# Nanobody variants against CutA

The target is the divalent cation tolerance protein CutA from Maritimibacter.

Target sequence: MTDAVEVQITYPDEAAAHGAAAMLVEARLIACGQVGRVTSVYTWEGAVEDEPEWLLTAKTLHAALPALAERVRASHPYDVPQITALPVAWSTPDYLAWIAESVDA

Starting nanobody, numbered sequentially along the chain: QVQLVESGGGLVQPGGSLRLSCAASGFTFSDYRVNWYRQVPGQGLEWVTSINTDGDTYYADSVKGRFTVSRDNPKSTVSLQMNSLKPEDTGVYYCMAIHRYRRHDYHWGQGTQVTVSS

Predicted structure:
């Protein structure tokens, strides 16, 4: 296992996701983020709904997660946003070094 | 009929204070987070502050320590106290209420103008 994590955060529109990625990179809380359109499928009041959302996939360090989550929750338009972290089991050494260099943990 | 209405905007000198209000009707206000945004001329919307359904508050760095948001669920209102106002705070302020869980269930106010100038 590496010290790196991939954090998944969903947003209601592309501008919100892009703005969040830029803010987090500038704050050195993530090394980078990719923004992609997804369809979220869930149950609401007994019915299955599917809605477009934008997924921010960010690379950062495990140690940065508390500050990252706090910053994301502060400005996120949702009351209960998805903020989930996945451990990076392996990556190339140069890429891991770049993540560590880019993030203030 | 669903409504979210801002009030309390106006003209104020630098260093002054204003208190904005956001009044809701037609929905169960206590189930909604309230976000405040402002639109500065020539720029997009800027997030200012938010208050969650449980009462937790969040502030943009540019307003932290000067602005205070609070909610009164029985009255279906949110208040934004703005102190030590600067010319950079000039803009149209919008409140937006979004359901705690249903992300497409949201309502925007029509905006209230805040002008900070000598």

Structures and outcomes alike are computed rather than measured, with each effect drawn from a comparison of modelled interfaces.

## The three CDR loops

How does T53L, in the binder's CDR2, rate: helpful, harmful or neutral?

Prediction: Harmful, compared with the reference (the best design so far, here the starting nanobody). Leucine replaces a small hydroxyl-bearing side chain with a larger, oily one. Neither design has a reliably placed binding mode, so no contact explains the drop.

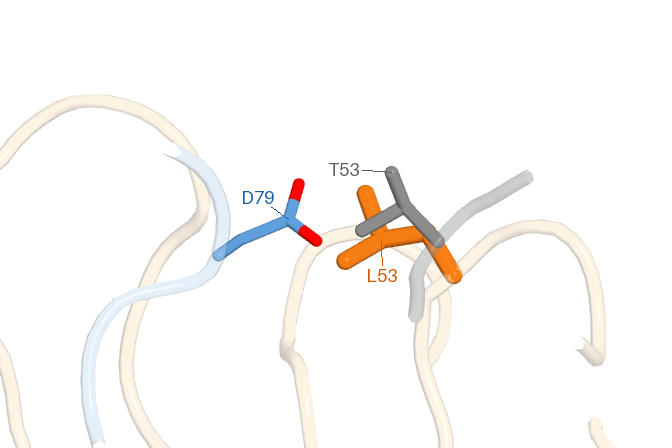
T53L near target D79, with the old side chain in gray, the new one in orange and target residues in blue. In every panel, a dashed line is a polar contact in that particular model; the text follows the consensus of the predictions, so the two can differ.

Would Y101D with R103K, in CDR3, disrupt binding to the target?

Prediction: Yes, binding suffers. The loop trades an aromatic ring for a negative charge and keeps a positive charge at 103. The docking remains uncertain, and neither mutation can be singled out.

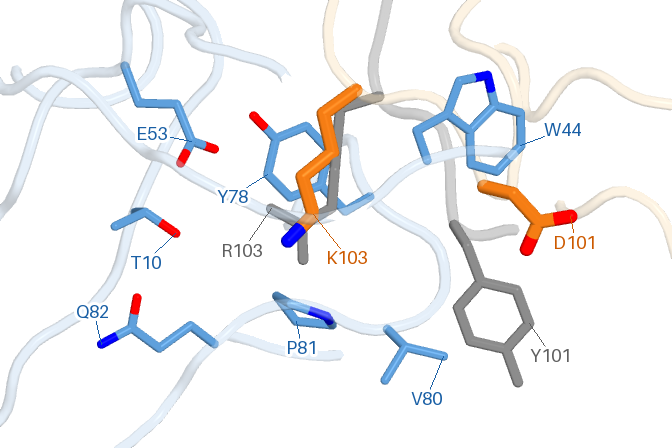
Y101D and R103K, with target residues including W44, E53, Y78 and V80.

Is the CDR1 variant R33F worth synthesizing if the goal is tighter binding?

Prediction: No, it probably binds worse. Phenylalanine gives up arginine's charge and hydrogen-bond donors for a rigid ring, and the nanobody still finds no definite place on the target.

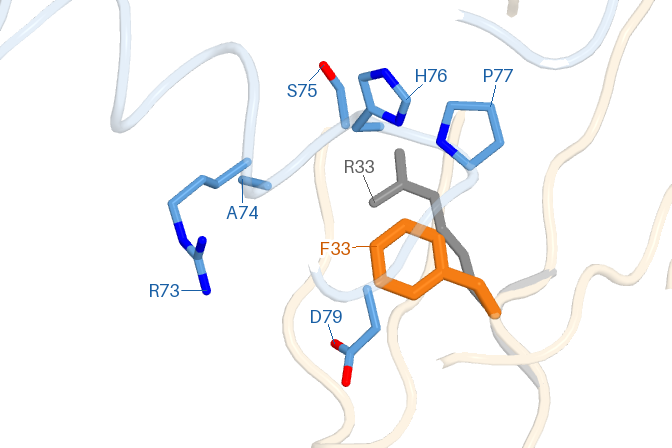
R33F beside target R73 to P77 and D79, with the old binder laid onto the new pose.

Is R102N with R103E likely to be harmful to binding?

Prediction: Yes, likely harmful. CDR3 loses two positive charges and gains a negative one. That may suit an acidic target poorly, but there is no dependable pose to support the idea.

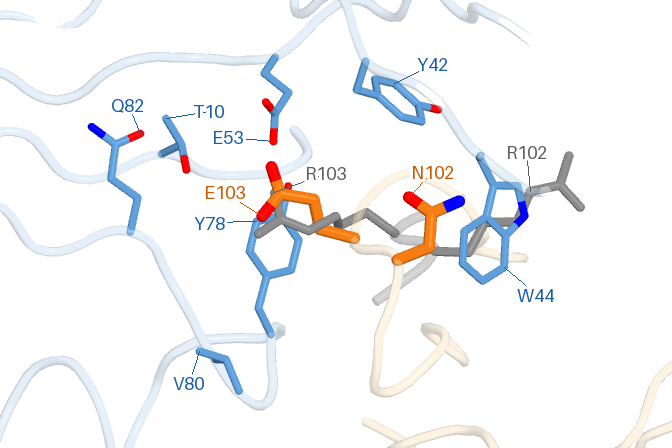
R102N and R103E, with target residues including Y42, W44, E53 and Y78.

Which direction does binding move with H99F, R100H and R103L together?

Prediction: Downward. CDR3 becomes more hydrophobic and less positive, and the binding mode stays unresolved. The starting nanobody remains the reference.

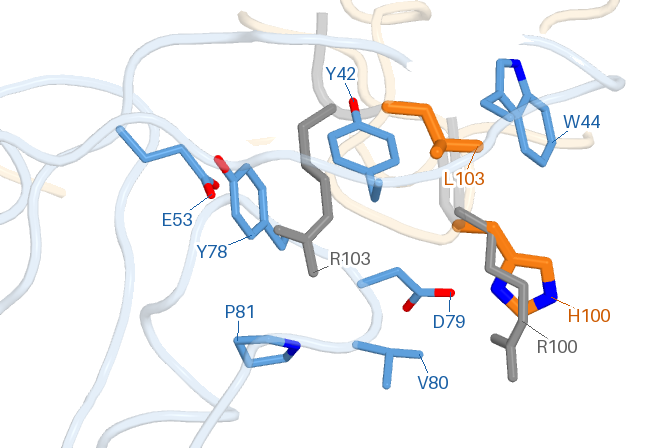
R100H and R103L, with target residues including W44, Y78, D79 and V80.

Does R33K help, hurt or make no difference?

Prediction: It helps, and R33K is carried forward. A well-defined pose now appears, in which binder K33 hydrogen-bonds to the backbone of target H76 and Y78 and lies against P77, Y78 and D79. Lysine's slim chain and compact amine plausibly reach this loop's carbonyls better than arginine's broad tip, while phenylalanine has no donor to offer them.

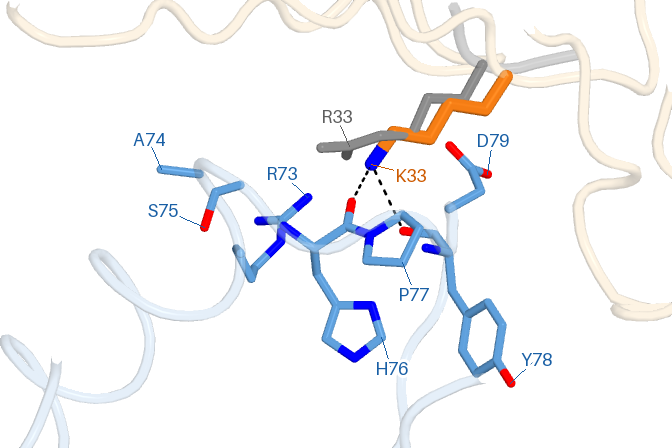
R33K beside the target stretch from R73 to D79.

## CDR2 and its neighboring loops

Would Y58R with R100K disrupt binding?

Prediction: Yes, severely. In the reference, binder Y58 hydrogen-bonds to target R73 and rests on R73 and A74, while binder R100 forms a salt bridge with target D79 and touches V80. The variant has no settled pose. An arginine at 58 may repel target R73, and lysine may reproduce the salt bridge poorly, but the two effects cannot be separated.

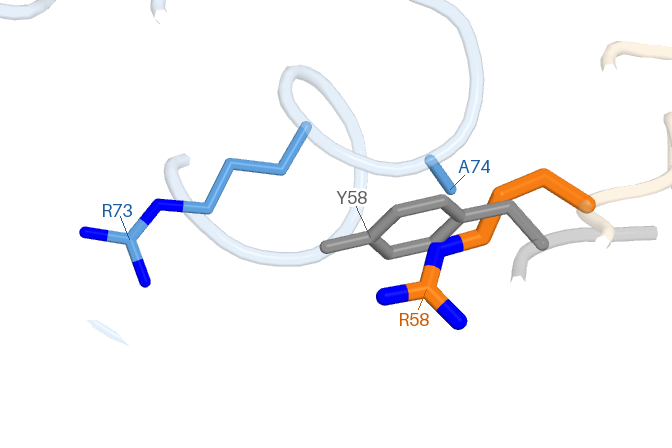
Y58R beside target R73 and A74.

For tighter binding, is T53Y worth making?

Prediction: No, it probably binds far worse. Binder T53 sits against target D79 and hydrogen-bonds to it through both backbone and side chain. With tyrosine, the pose is no longer reliable. A large ring probably cannot fit where threonine's short hydroxyl meets the carboxylate.

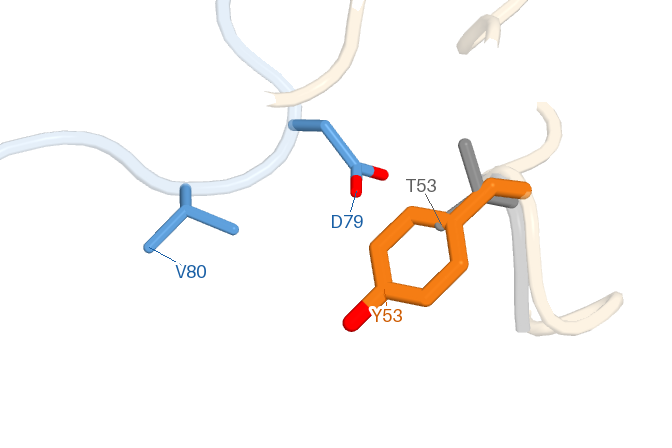
T53Y near target D79 and V80, with the variant laid onto the earlier design's pose.

Is Y58F with Y106L likely to harm binding?

Prediction: No, likely beneficial, and both mutations join the reference. Binder F58 loses the hydrogen bond to target R73 but still covers R73 and A74, so that bond appears dispensable. Position 106, in CDR3, makes no consistent target contact with either side chain. The contacts do not explain the gain, and either mutation could be responsible.

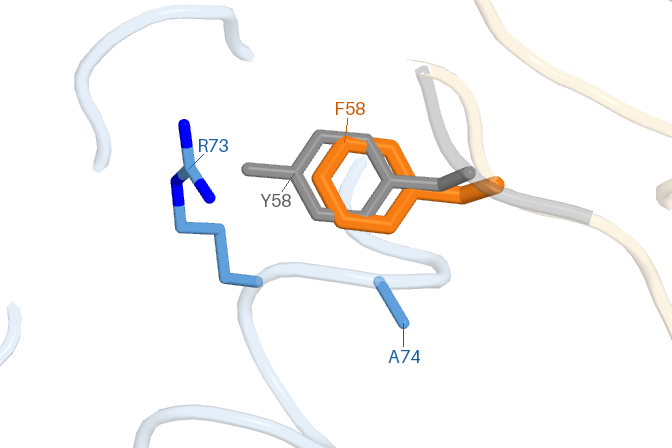
Y58F beside target R73 and A74.

Which way does binding move with the reversion K33R?

Prediction: Downward. Binder R33 still lies along target P77, Y78 and D79 and bonds to the backbone of H76, but lysine's hydrogen bond to the Y78 backbone is gone. Since both residues are positive, the preference for lysine probably reflects shape and donor geometry.

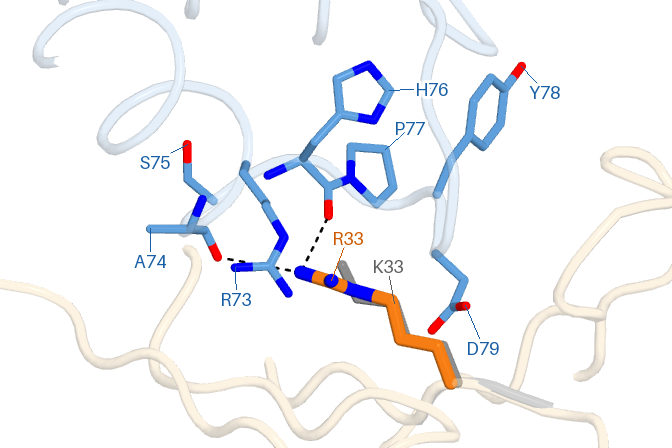
K33R beside target R73 to D79, including H76 and Y78.

Taken together, are F58N, R100G and Y101I helpful, harmful or neutral?

Prediction: Very harmful. The reference uses binder F58 to cover target R73 and A74, R100 to pair with D79, and both R100 and Y101 to touch V80. The variant no longer docks in a defined way. Glycine cannot form the salt bridge and may loosen CDR3, but two aromatic rings disappear too, so the cause is unresolved.

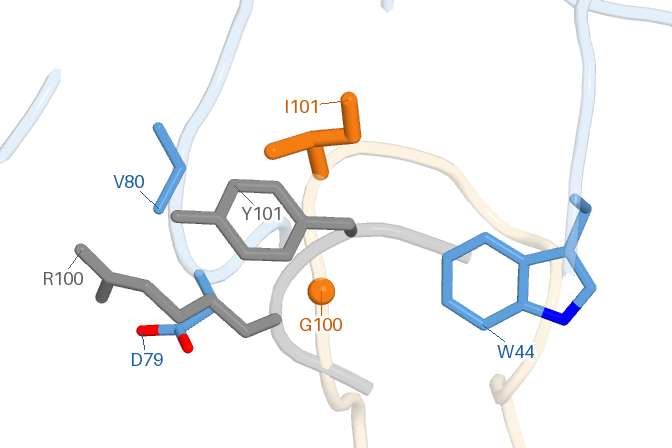
R100G and Y101I near target W44, D79 and V80.

Would combining K33R, F58Y and R102N disrupt binding?

Prediction: Yes, badly. Two of these mutations undo earlier changes, and the third removes binder R102, which lies on target W44 and forms a salt bridge with E49. No trustworthy pose survives. K33R alone is milder, which suggests that one or both of the other mutations add to the damage.

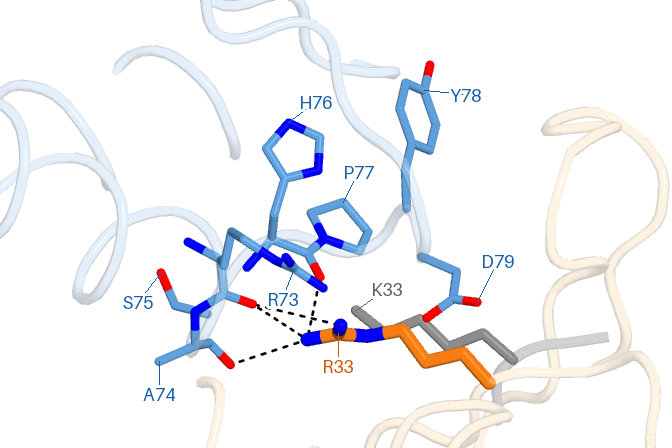
K33R beside the target segment from R73 to D79.

Is D56Y, in CDR2, worth synthesizing for tighter binding?

Prediction: No, it probably binds worse. Binder D56 forms a salt bridge with target R73, whereas tyrosine makes no lasting contact. A hydrogen bond from binder H104 to target E49 also disappears. The ring seems to offer nothing in return for the lost charge pair.

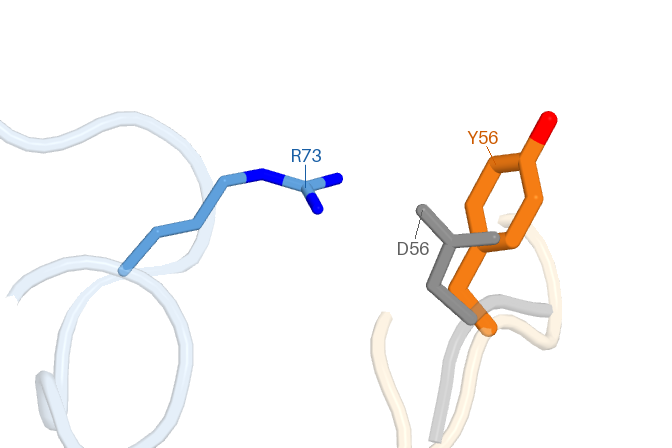
D56Y near target R73.

Is the combination of T53N, Y101L and R102T likely to be harmful?

Prediction: Yes, likely very harmful. It alters binder T53 at target D79, Y101 at V80, and R102 at W44 and E49, and the pose becomes indeterminate. The replacements keep some polarity or hydrophobicity, but apparently not the shape or charge this pose needs. No single one can be blamed.

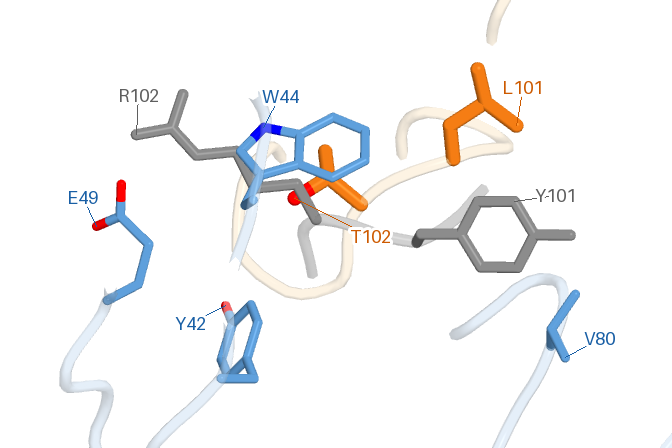
Y101L and R102T near target Y42, W44, E49 and V80.

## The face around position 35

Which direction does binding move with N35I, at the end of CDR1?

Prediction: Sharply upward, and N35I is carried forward. Binder N35 hydrogen-bonds to the backbone of target P77, whereas I35 packs against that proline, and the pose shifts. Binder L45 now meets target A15, binder M96 reaches P77, and binder D61 forms a salt bridge with target R71. Binder K33 gives up its contacts with P77 and Y78, including the Y78 hydrogen bond.

A branched hydrocarbon is a natural partner for proline's nonpolar ring. The gain probably comes from both that match and the reseating, which brings more of the framework onto the target.

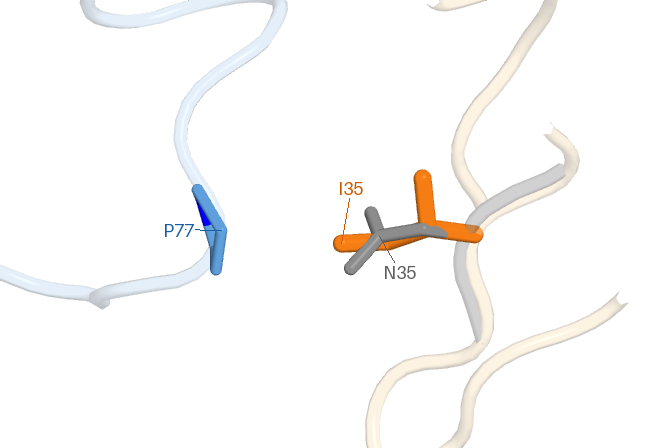
N35I beside target P77, with the old binder laid onto the new pose.

Do D54E, F58A and L106F together help, hurt or change nothing?

Prediction: They help, and all three are kept. Binder F106 retains leucine's contact with target P12 and extends to D13. Binder A58 still touches target A74, so a ring at 58 seems unnecessary in the shifted pose. Position 54 has no persistent target contact before or after, and binder M96 loses touch with P77. The broader coverage by F106 is a plausible source of the gain, though no variant isolates it.

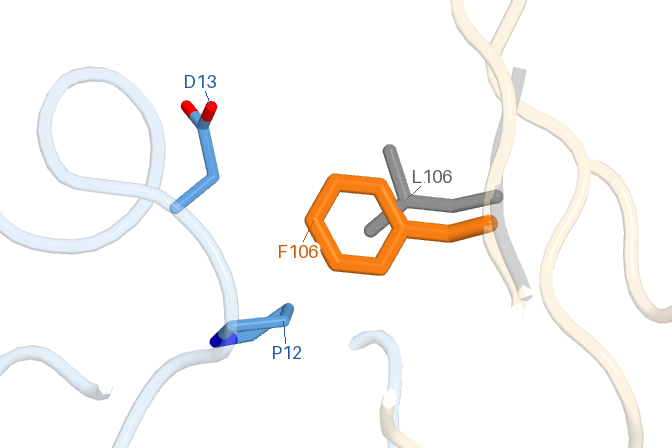
L106F beside target P12 and D13.

Would I35W disrupt binding to the target?

Prediction: Yes, drastically. Binder I35 fits against target P77, but with tryptophan the model finds no convincing pose. The indole is probably too bulky for this spot, so hydrophobicity seems useful here only at the right size.

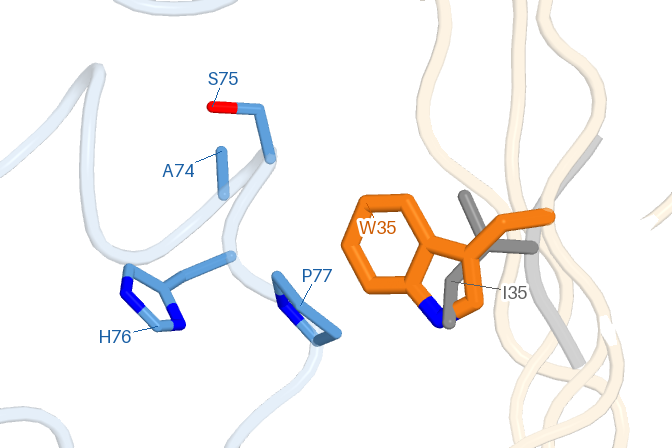
I35W beside target A74, S75, H76 and P77.

## What CutA wants from a binder

The best design overall carries R33K, N35I, D54E, Y58A and Y106F. It has a confidently modelled interface and is predicted to bind far better than the start.

Its sequence: QVQLVESGGGLVQPGGSLRLSCAASGFTFSDYKVIWYRQVPGQGLEWVTSINTEGDTAYADSVKGRFTVSRDNPKSTVSLQMNSLKPEDTGVYYCMAIHRYRRHDFHWGQGTQVTVSS

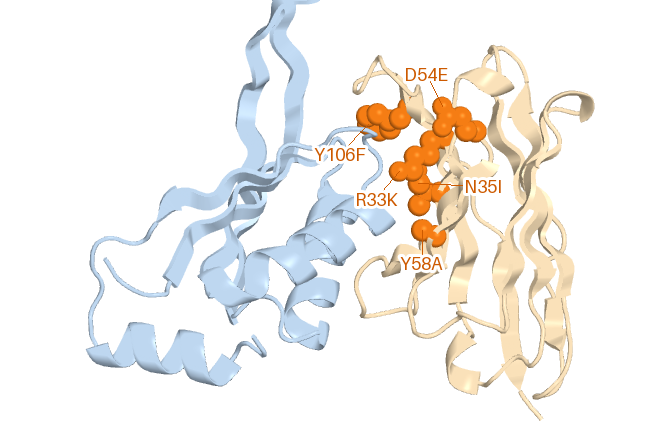
The whole final complex, with the target in pale blue, the binder in pale orange and side chains that differ from the start as orange spheres.

The predictions favor a binder built around the target's H76 to V80 loop. Position 35 does best with a medium-sized hydrophobic residue against target P77, supported by binder I98 on P12, P77 and Y78. Position 33 favors lysine, which bonds to the target's H76 backbone. Binder R103 lies on target Y78 and bonds to the V80 backbone.

Around this center, nonpolar side chains cover the target's helices: binder L45 on A15, W47 on A74 and S75, and A58 on A74. Binder D61 supplies a negative charge for target R71. Binder F106 covers target P12 and D13, and binder W108 packs against and hydrogen-bonds to D13. On the target's strands, W44 takes binder R102 and H104, with H104 also meeting E51. Several of these positions are never varied, so their role rests on the modelled structure alone.

The predictions argue against tryptophan at 35, arginine or phenylalanine at 33, leucine or tyrosine at 53, and tyrosine at 56. Every variant that replaces a CDR3 arginine also fares worse, though always alongside other mutations. Apart from the result at 35, these cautions come from before the pose shifts and may not all carry over. Overall, the predictions favor closely fitted nonpolar packing at target P77, with a few well-placed charges and hydrogen bonds around it.